# Shaping a nanobody against a YheE family protein

The target was a small YheE family protein from Bacillales, and the binder was a nanobody of 123 residues. All structures and binding effects described here were computed; none was measured.

Target sequence: MLTNFNIEKILFKNQFSERYQFVLDVKGNEFKGLYHNGEITWFNPQPLNYLEEKHLDKVESNVHKKMKKHLVN

Starting nanobody: ELQLVESGGGLVQAGGSLTVSCAASGFSISTTTMGWSRQAPGKERELVAMIYPDGRTDYADTVEGRFTISRDNAKNTLYLQMNSLKPEDTAMYYCVAFGKERSPTRLIRYAYWGQGTQVTVSG

Predicted complex (target, then binder):
Amino acid sequence: MLTNFNIEKILFKNQFSERYQFVLDVKGNEFKGLYHNGEITWFNPQPLNYLEEKHLDKVESNVHKKMKKHLVN
Amino acid sequence: ELQLVESGGGLVQAGGSLTVSCAASGFSISTTTMGWSRQAPGKERELVAMIYPDGRTDYADTVEGRFTISRDNAKNTLYLQMNSLKPEDTAMYYCVAFGKERSPTRLIRYAYWGQGTQVTVSG
């Protein structure tokens, strides 16, 4: 479903708002966002402009899985 | 309608100080996580400061100790006080709101930016 998931950088490392900036591709579109404390925040362009809500649900589920795997390692 | 309007940018000498402002409308900054980002020529945007609804703040390493994010909830206005400015701080500075959008079934979180205000540090 999504491809090319990658963590580009860690923001505010060792601070309250430490966040992981990630990038991924879906259906030929690149999206970026932040992962913090189990929450995803999307940058522009917004995935809902390109994806149906149910498809975005699956994308977000995969982001959670990939982030959990990264953070455990 | 959500709007963020930055102002207060300008030309300043290295070592100087400048405060930029962001007037928000269409929502209350008191309950919204807010921040400042900047984009220098030829570089990607960098999120430099955050302020949470409870007043906690975080800063990027490149600006910590020199920049202070603050807000005036009564005026619905966000501020960034920049001290000890360096030529490397030259950038377009953007006010950022971390908003939510209601879809038919859930909330989706977004980062929303204004149009920016230019800060140029010479020397």
């Amino acid at each position: 479903m999504l491809t090319n998931f990658n963590i580009e950088k860690i923001l505010f490392k060792n601070q309250f708002s430490e966040r992981y900036q990630f990038v991924l591709d879906v259906k030929g579109n690149e999206f970026k966002g932040l992962y913090h404390n189990g929450e995803i925040t999307w940058f522009n362009p917004q995935p809902l402009n390109y994806l149906e809500e149910k498809h975005l649900d699956k994308v977000e589920s995969n982001v959670h899985k990939k982030m959990k795997k990264h953070l455990v390692n | 309608e959500l709007q963020l309007v930055e102002s207060g940018g300008g030309l300043v000498q290295a070592g100087g100080s400048l405060t930029v402002s962001c007037a928000a409308s269409g929502f209350s900054i008191s309950t919204t996580t807010m921040g400042w980002s900047r984009q220098a020529p030829g570089k990607e945007r960098e999120l430099v400061a955050m302020i949470y609804p409870d007043g906690r703040t975080d800063y990027a390493d490149t600006v910590e100790g020199r920049f202070t994010i603050s807000r005036d909830n009564a005026k619905n206005t966000l501020y960034l006080q920049m001290n000890s400015l360096k030529p490397e701080d030259t950038a377009m500075y953007y006010c950022v709101a971390f908003g939510k959008e209601r879809s038919p079934t859930r909330l989706i979180r977004y980062a929303y930016w204004g149009q920016g205000t230019q800060v140029t540090v010479s020397g």

The target's site spanned strands (K9, L11, R19, L34, E39 to W42), loops (F12, Q15 to S17, F43, N44, Q46) and helical residues (L48, N49, E53, L56, D57, E60). Numbering runs sequentially along each chain, not by an antibody scheme. Every mutation was made in the binder, on the best design so far, called the working design.

## 1. R56->F and D58->E

R56->F put an aromatic ring in place of a positive charge in CDR2, and D58->E lengthened a nearby acid. The starting nanobody could not be placed reliably on the target, so the old residues had no known partners.

Modeling suggested that the binder's affinity stayed about the same. Its placement remained uncertain, and neither mutation was kept.

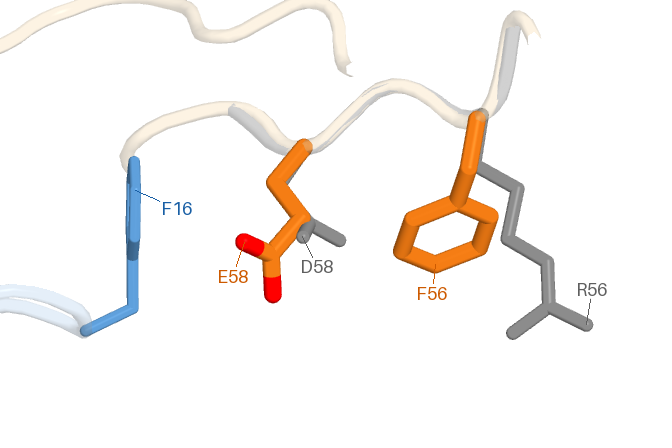
R56->F and D58->E near target F16, with the old binder laid onto the new pose, old side chains in gray, new ones in orange and the target in blue. In every panel, a dashed line is a polar contact in that particular model; a bond that most other predictions lack is treated as absent in the text.

## 2. R56->K and T105->N

R56->K preserved the positive charge in CDR2, while T105->N exchanged one small polar residue for another in CDR3. Neither old residue had assignable contacts.

My guess from the prediction was that binding was essentially unchanged. These conservative swaps produced no dependable binding mode, and the starting sequence remained the working design.

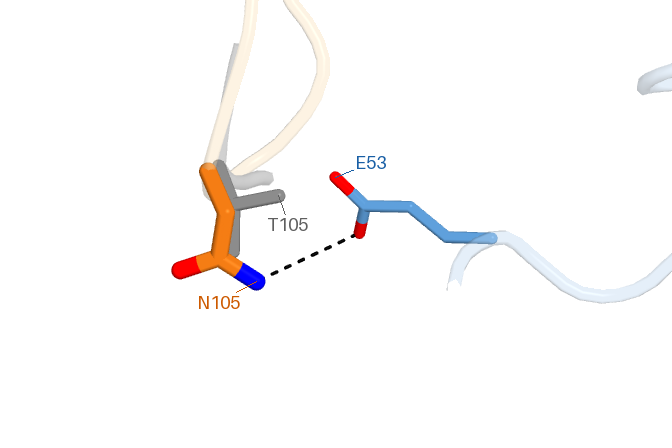
T105->N beside target E53.

## 3. D58->Y and R106->W

D58->Y in CDR2 and R106->W in CDR3 replaced two charged residues, whose partners were unknown, with large aromatics.

In this variant, predicted binding was weaker than in the working design, and the pair was dropped. Without a trustworthy pose, the loss could not be traced to particular contacts.

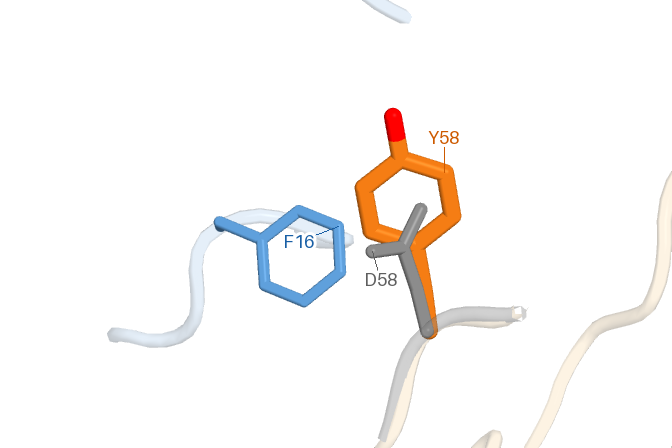
D58->Y near target F16, with the old binder superimposed on the new pose.

## 4. D58->L and T105->A

D58->L and T105->A removed polar groups from CDR2 and CDR3, again at positions with no established contacts.

My read of the model was a probable loss in affinity. Either polar group might have been useful, but the complex was too uncertain to tell. The working design stood.

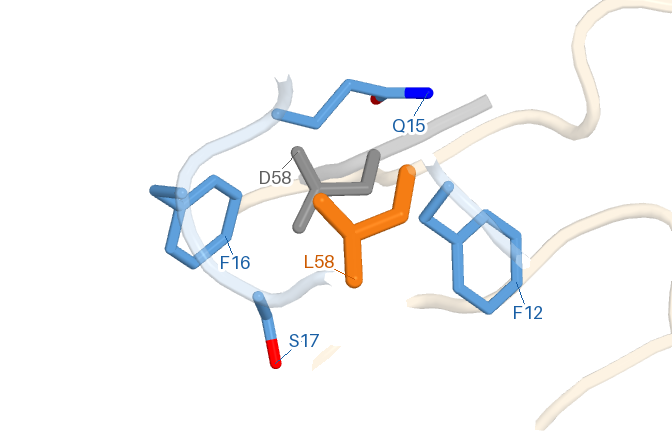
D58->L with target F12, Q15, F16 and S17.

## 5. E101->R and R109->P

Both mutations lay in CDR3, whose contacts were still undefined. E101->R reversed a charge, and R109->P restricted the backbone.

In summary, the pair was a predicted improvement, and it entered the working design. The binder now had a credible pose. Its R101 hydrogen-bonded to target Q46 and N49 and lay against L48. Binder P109 rested on target E39 and T41 and formed a main-chain hydrogen bond with the backbone of W42.

Arginine plausibly supplied reach and hydrogen-bond donors, while proline may have steadied the loop against the target's strand. Since they arrived together, neither could take sole credit.

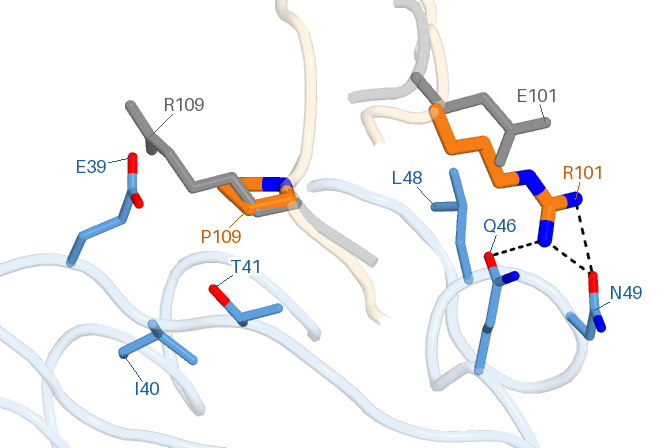
R109->P and E101->R with target E39, I40, T41, Q46, L48 and N49.

## 6. G99->L

G99->L added a branched hydrophobic side chain to CDR3, where glycine had made no lasting contact with the target.

Modeling suggested a large gain in affinity, and the mutation was carried forward. L99 made no lasting contact either, but new ones appeared in CDR2: binder Y52 packed against and hydrogen-bonded to target S17, and binder D58 met target Q15. The effect was probably indirect, with leucine limiting the loop's flexibility or improving packing within the nanobody.

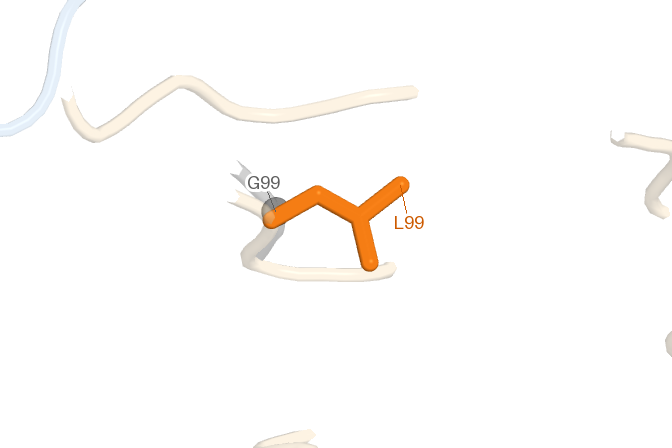
G99->L, with no target residue near enough to draw.

## 7. R101->H

R101->H shortened the CDR3 side chain that had hydrogen-bonded to target Q46 and N49 and leaned on L48.

My guess from the model was that this weakened binding greatly, and R101 stayed. Histidine kept only the bond to Q46. Binder P104 and T105 also lost contacts with target E53, and a new salt bridge from binder K100 to target E39 did not compensate. Arginine's reach seemed to help hold the neighboring stretch of loop against the helix.

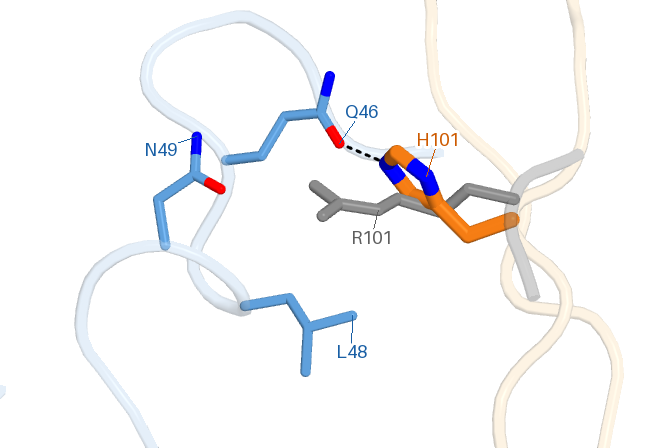
R101->H with target Q46, L48 and N49.

## 8. Y52->W and D58->Y

Y52->W and D58->Y enlarged two CDR2 residues. Y52 had touched target F16 and S17, hydrogen-bonding to the latter. D58 had lain against target F12 and Q15 and hydrogen-bonded to the backbone of F16 and S17.

I read the prediction as a probable large loss in affinity, and both were discarded. W52 only grazed target S17 and R19, while Y58 sat on F16 and S17 without the backbone bonds. Binder R56 lost its contact with target F16, binder R101 its bond to Q46, and binder P109 its contact with I40. The combined bulk may have shifted the whole binder.

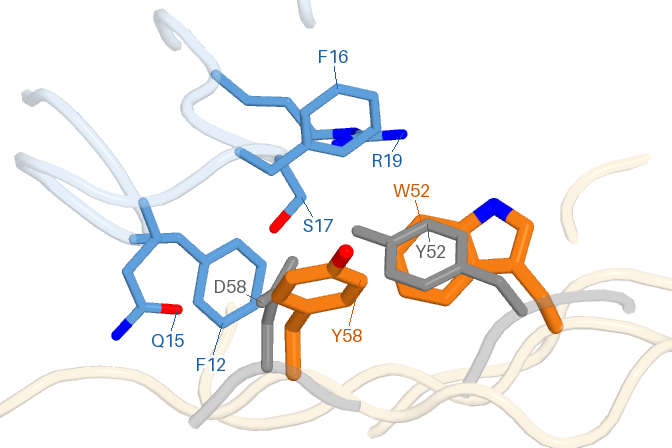
Y52->W and D58->Y with target F12, Q15, F16, S17 and R19.

## 9. R106->N

R106->N put a short, neutral amide in CDR3, where arginine had formed salt bridges with target D57 and E60.

The computed result was a major setback, so R106 was retained. Asparagine merely brushed target E53 and D57, and binder P109 slipped off target I40. This acidic face of the helix apparently suited a long, positively charged partner.

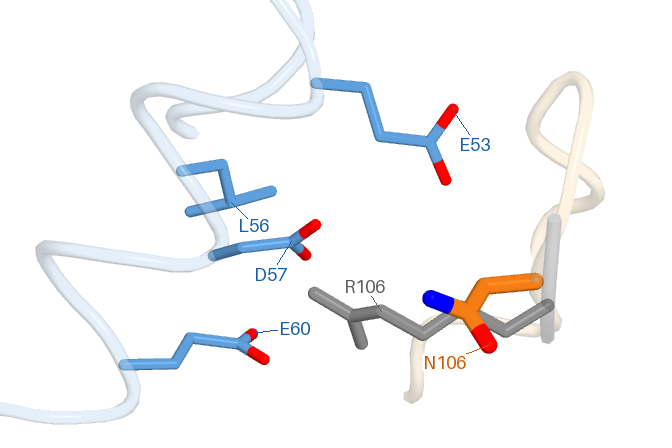
R106->N with target E53, L56, D57 and E60.

## 10. S103->A

S103->A removed a hydroxyl from CDR3. The serine had both touched and hydrogen-bonded to target E53.

Modeling suggested that the binder gained affinity, and A103 joined the working design. Alanine still lay against E53, without the hydrogen bond. Binder I108 gained packing with target L56, while binder P109 lost it with I40. An exposed hydrogen bond competes with water and is often worth little, so better hydrophobic contact nearby may have outweighed its loss.

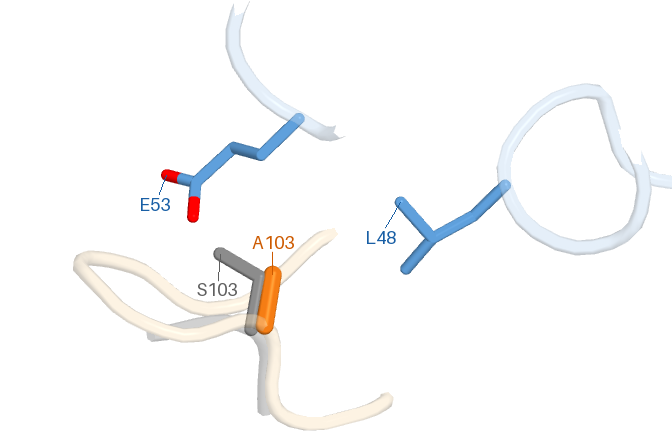
S103->A with target L48 and E53.

## 11. S28->T

S28->T added a methyl group in CDR1, at a position with no persistent target contact.

My guess from the prediction was that binding stayed much the same, and the variant was not adopted. Threonine likewise found no partner, which probably explained the result. A salt bridge appeared between binder E44 and target K9, without evident benefit.

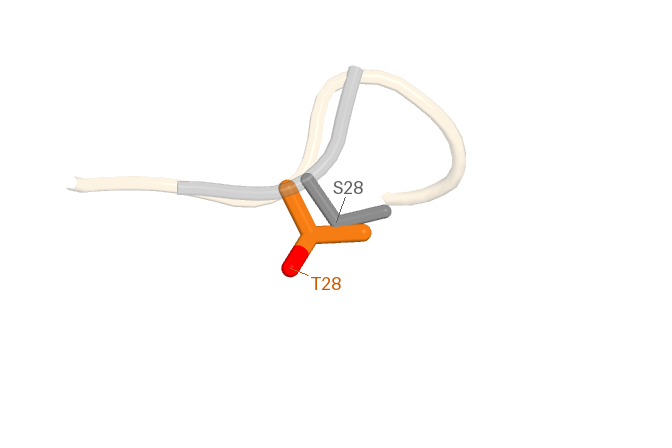
S28->T, with no target residue close enough to show.

## 12. R101->Y

R101->Y placed an aromatic ring where the CDR3 arginine had bonded to target Q46 and N49 and packed against L48.

In this variant, modeled binding was far weaker than in the working design, which kept R101. Tyrosine lay on Q46 and L48 but made neither hydrogen bond. Binder Y52 and D58 lost hydrogen bonds to target R19 and S17 respectively, and binder I108 left L56. Taken with histidine, this suggested that a ring could not replace arginine's flexible reach to both target amides.

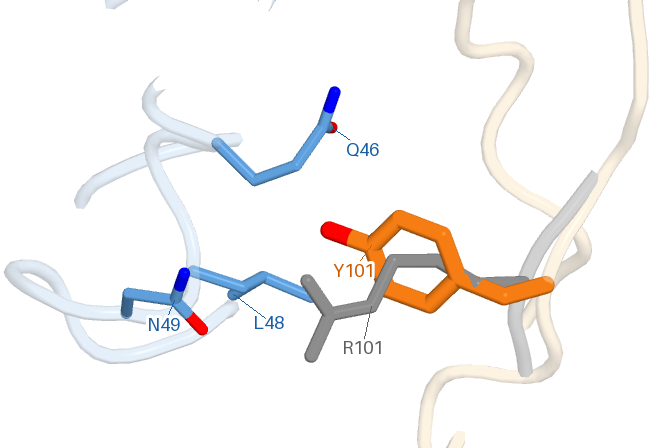
R101->Y with target Q46, L48 and N49.

## 13. R56->H

R56->H changed a CDR2 residue that had rested against target F16.

My read of the model was probably no real difference, and R56 remained. Histidine also packed against F16. Binder D58 gained packing and a backbone hydrogen bond with F16 but lost its bond to S17, while binder Y52 lost its bonds to target S17 and R19. Either residue at position 56 seemed able to cover the phenyl ring.

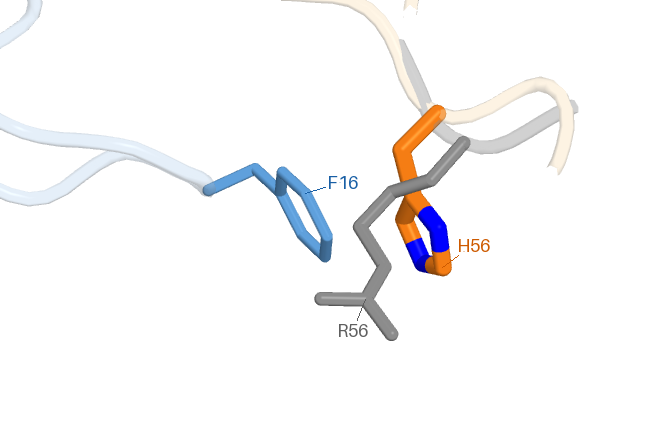
R56->H beside target F16.

## 14. S28->T and Y52->D

S28->T in CDR1 was paired with Y52->D in CDR2. S28 had no regular partner, whereas Y52 had packed against target F16 and S17 and hydrogen-bonded to S17 and R19.

Overall, this was a predicted improvement, and both mutations were carried forward. T28 still made no stable contact, and D52 only skimmed F16. Because S28->T alone had been neutral, Y52->D was the likelier cause, although the contacts did not explain the gain. A small acid might have eased crowding or favored the nearby positive charge of target R19, but no salt bridge was seen.

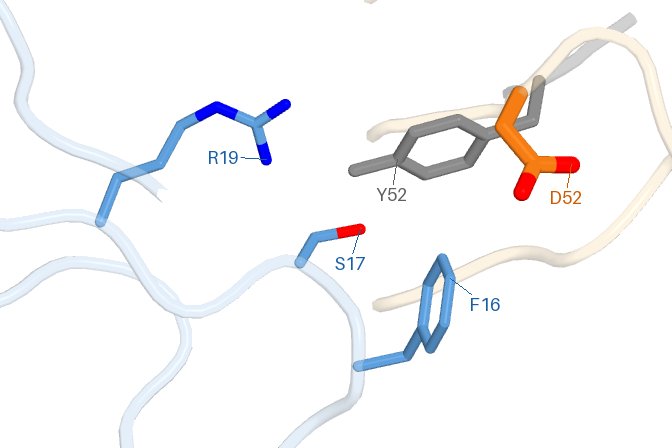
Y52->D with target F16, S17 and R19.

## 15. D58->A

D58->A trimmed a well-connected CDR2 residue. The aspartate had touched target F12, Q15 and S17, hydrogen-bonding to the S17 side chain and to the backbone of F16 and S17.

Modeling suggested that the binder retained its affinity, and the working design was left alone. Alanine kept the packing with F12 and Q15, and binder D52 settled against target F16. The lost hydrogen bonds may have only just repaid the cost of stripping water from aspartate.

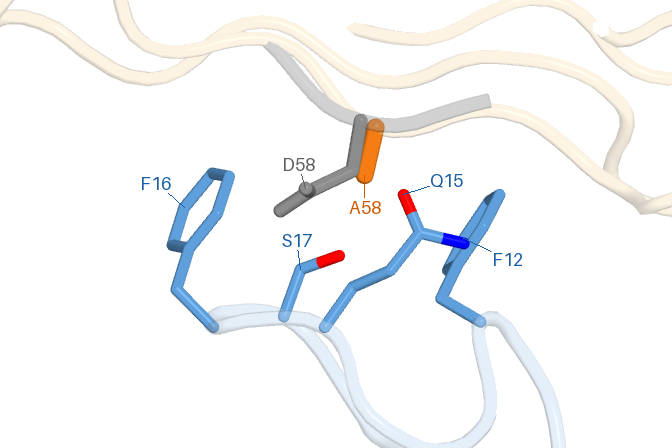
D58->A with target F12, Q15, F16 and S17.

## 16. Y110->H

Y110->H put a smaller, more polar ring in CDR3, where tyrosine had lain against target Q46.

In this variant, binding was predicted to be weaker than in the working design, so Y110 stayed. Histidine touched target W42 and Q46 and hydrogen-bonded to Q46, so the contacts did not account for the loss. The larger tyrosine may have supported the loop's shape better.

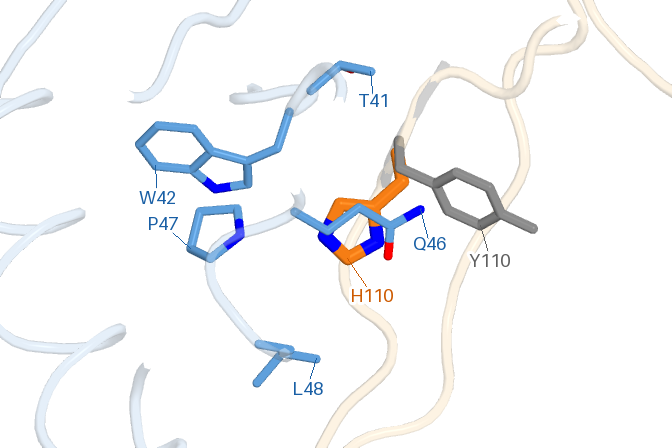
Y110->H with target T41, W42, Q46, P47 and L48.

## What the target wanted from a binder

The best design came from variant 14 and carried S28->T, Y52->D, G99->L, E101->R, S103->A and R109->P. It had a confidently modeled interface and was predicted to bind far better than the start.

Final sequence: ELQLVESGGGLVQAGGSLTVSCAASGFTISTTTMGWSRQAPGKERELVAMIDPDGRTDYADTVEGRFTISRDNAKNTLYLQMNSLKPEDTAMYYCVAFLKRRAPTRLIPYAYWGQGTQVTVSG

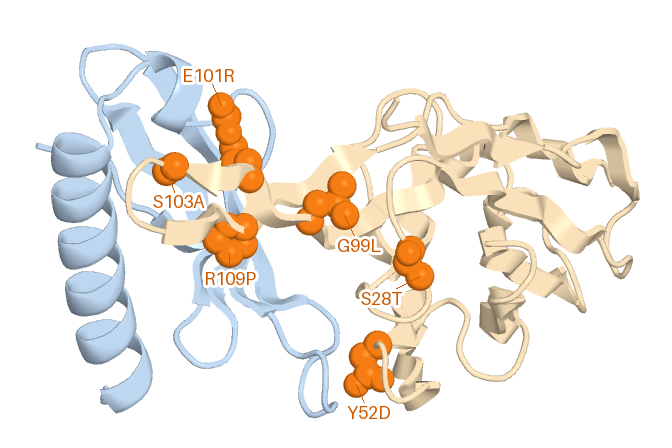
The whole final complex, with the target in pale blue, the binder in pale orange and side chains that differ from the start as orange spheres.

The predictions favored a CDR3 anchored by two arginines: R101 reaching target Q46 and N49, and R106 pairing with target D57 and E60. Between them, binder A103, P104 and T105 gathered around target E53. Further along, binder I108 covered target L48 and L56, and the backbones of binder P109 and A111 bonded to that of target W42. Leucine was strongly preferred to glycine at binder position 99, despite making no lasting target contact. Alanine was preferred to serine at 103, and tyrosine to histidine at 110.

CDR2 faced the target's stretch from F12 to R19 and appeared more tolerant. The predictions accepted histidine at 56 and alanine at 58, and probably favored a small acid at 52. Hydrophobic framework residues, which were never varied, added contacts: binder L47 with target L11 and F12, and binder W113 with target F43.

The models argued against rings at binder position 101 and against a short, neutral residue at 106. They also cautioned against bulky hydrophobic replacements at 52 and 58, although those were seen only in paired mutations. Extra hydrogen bonds alone were a poor guide to predicted affinity.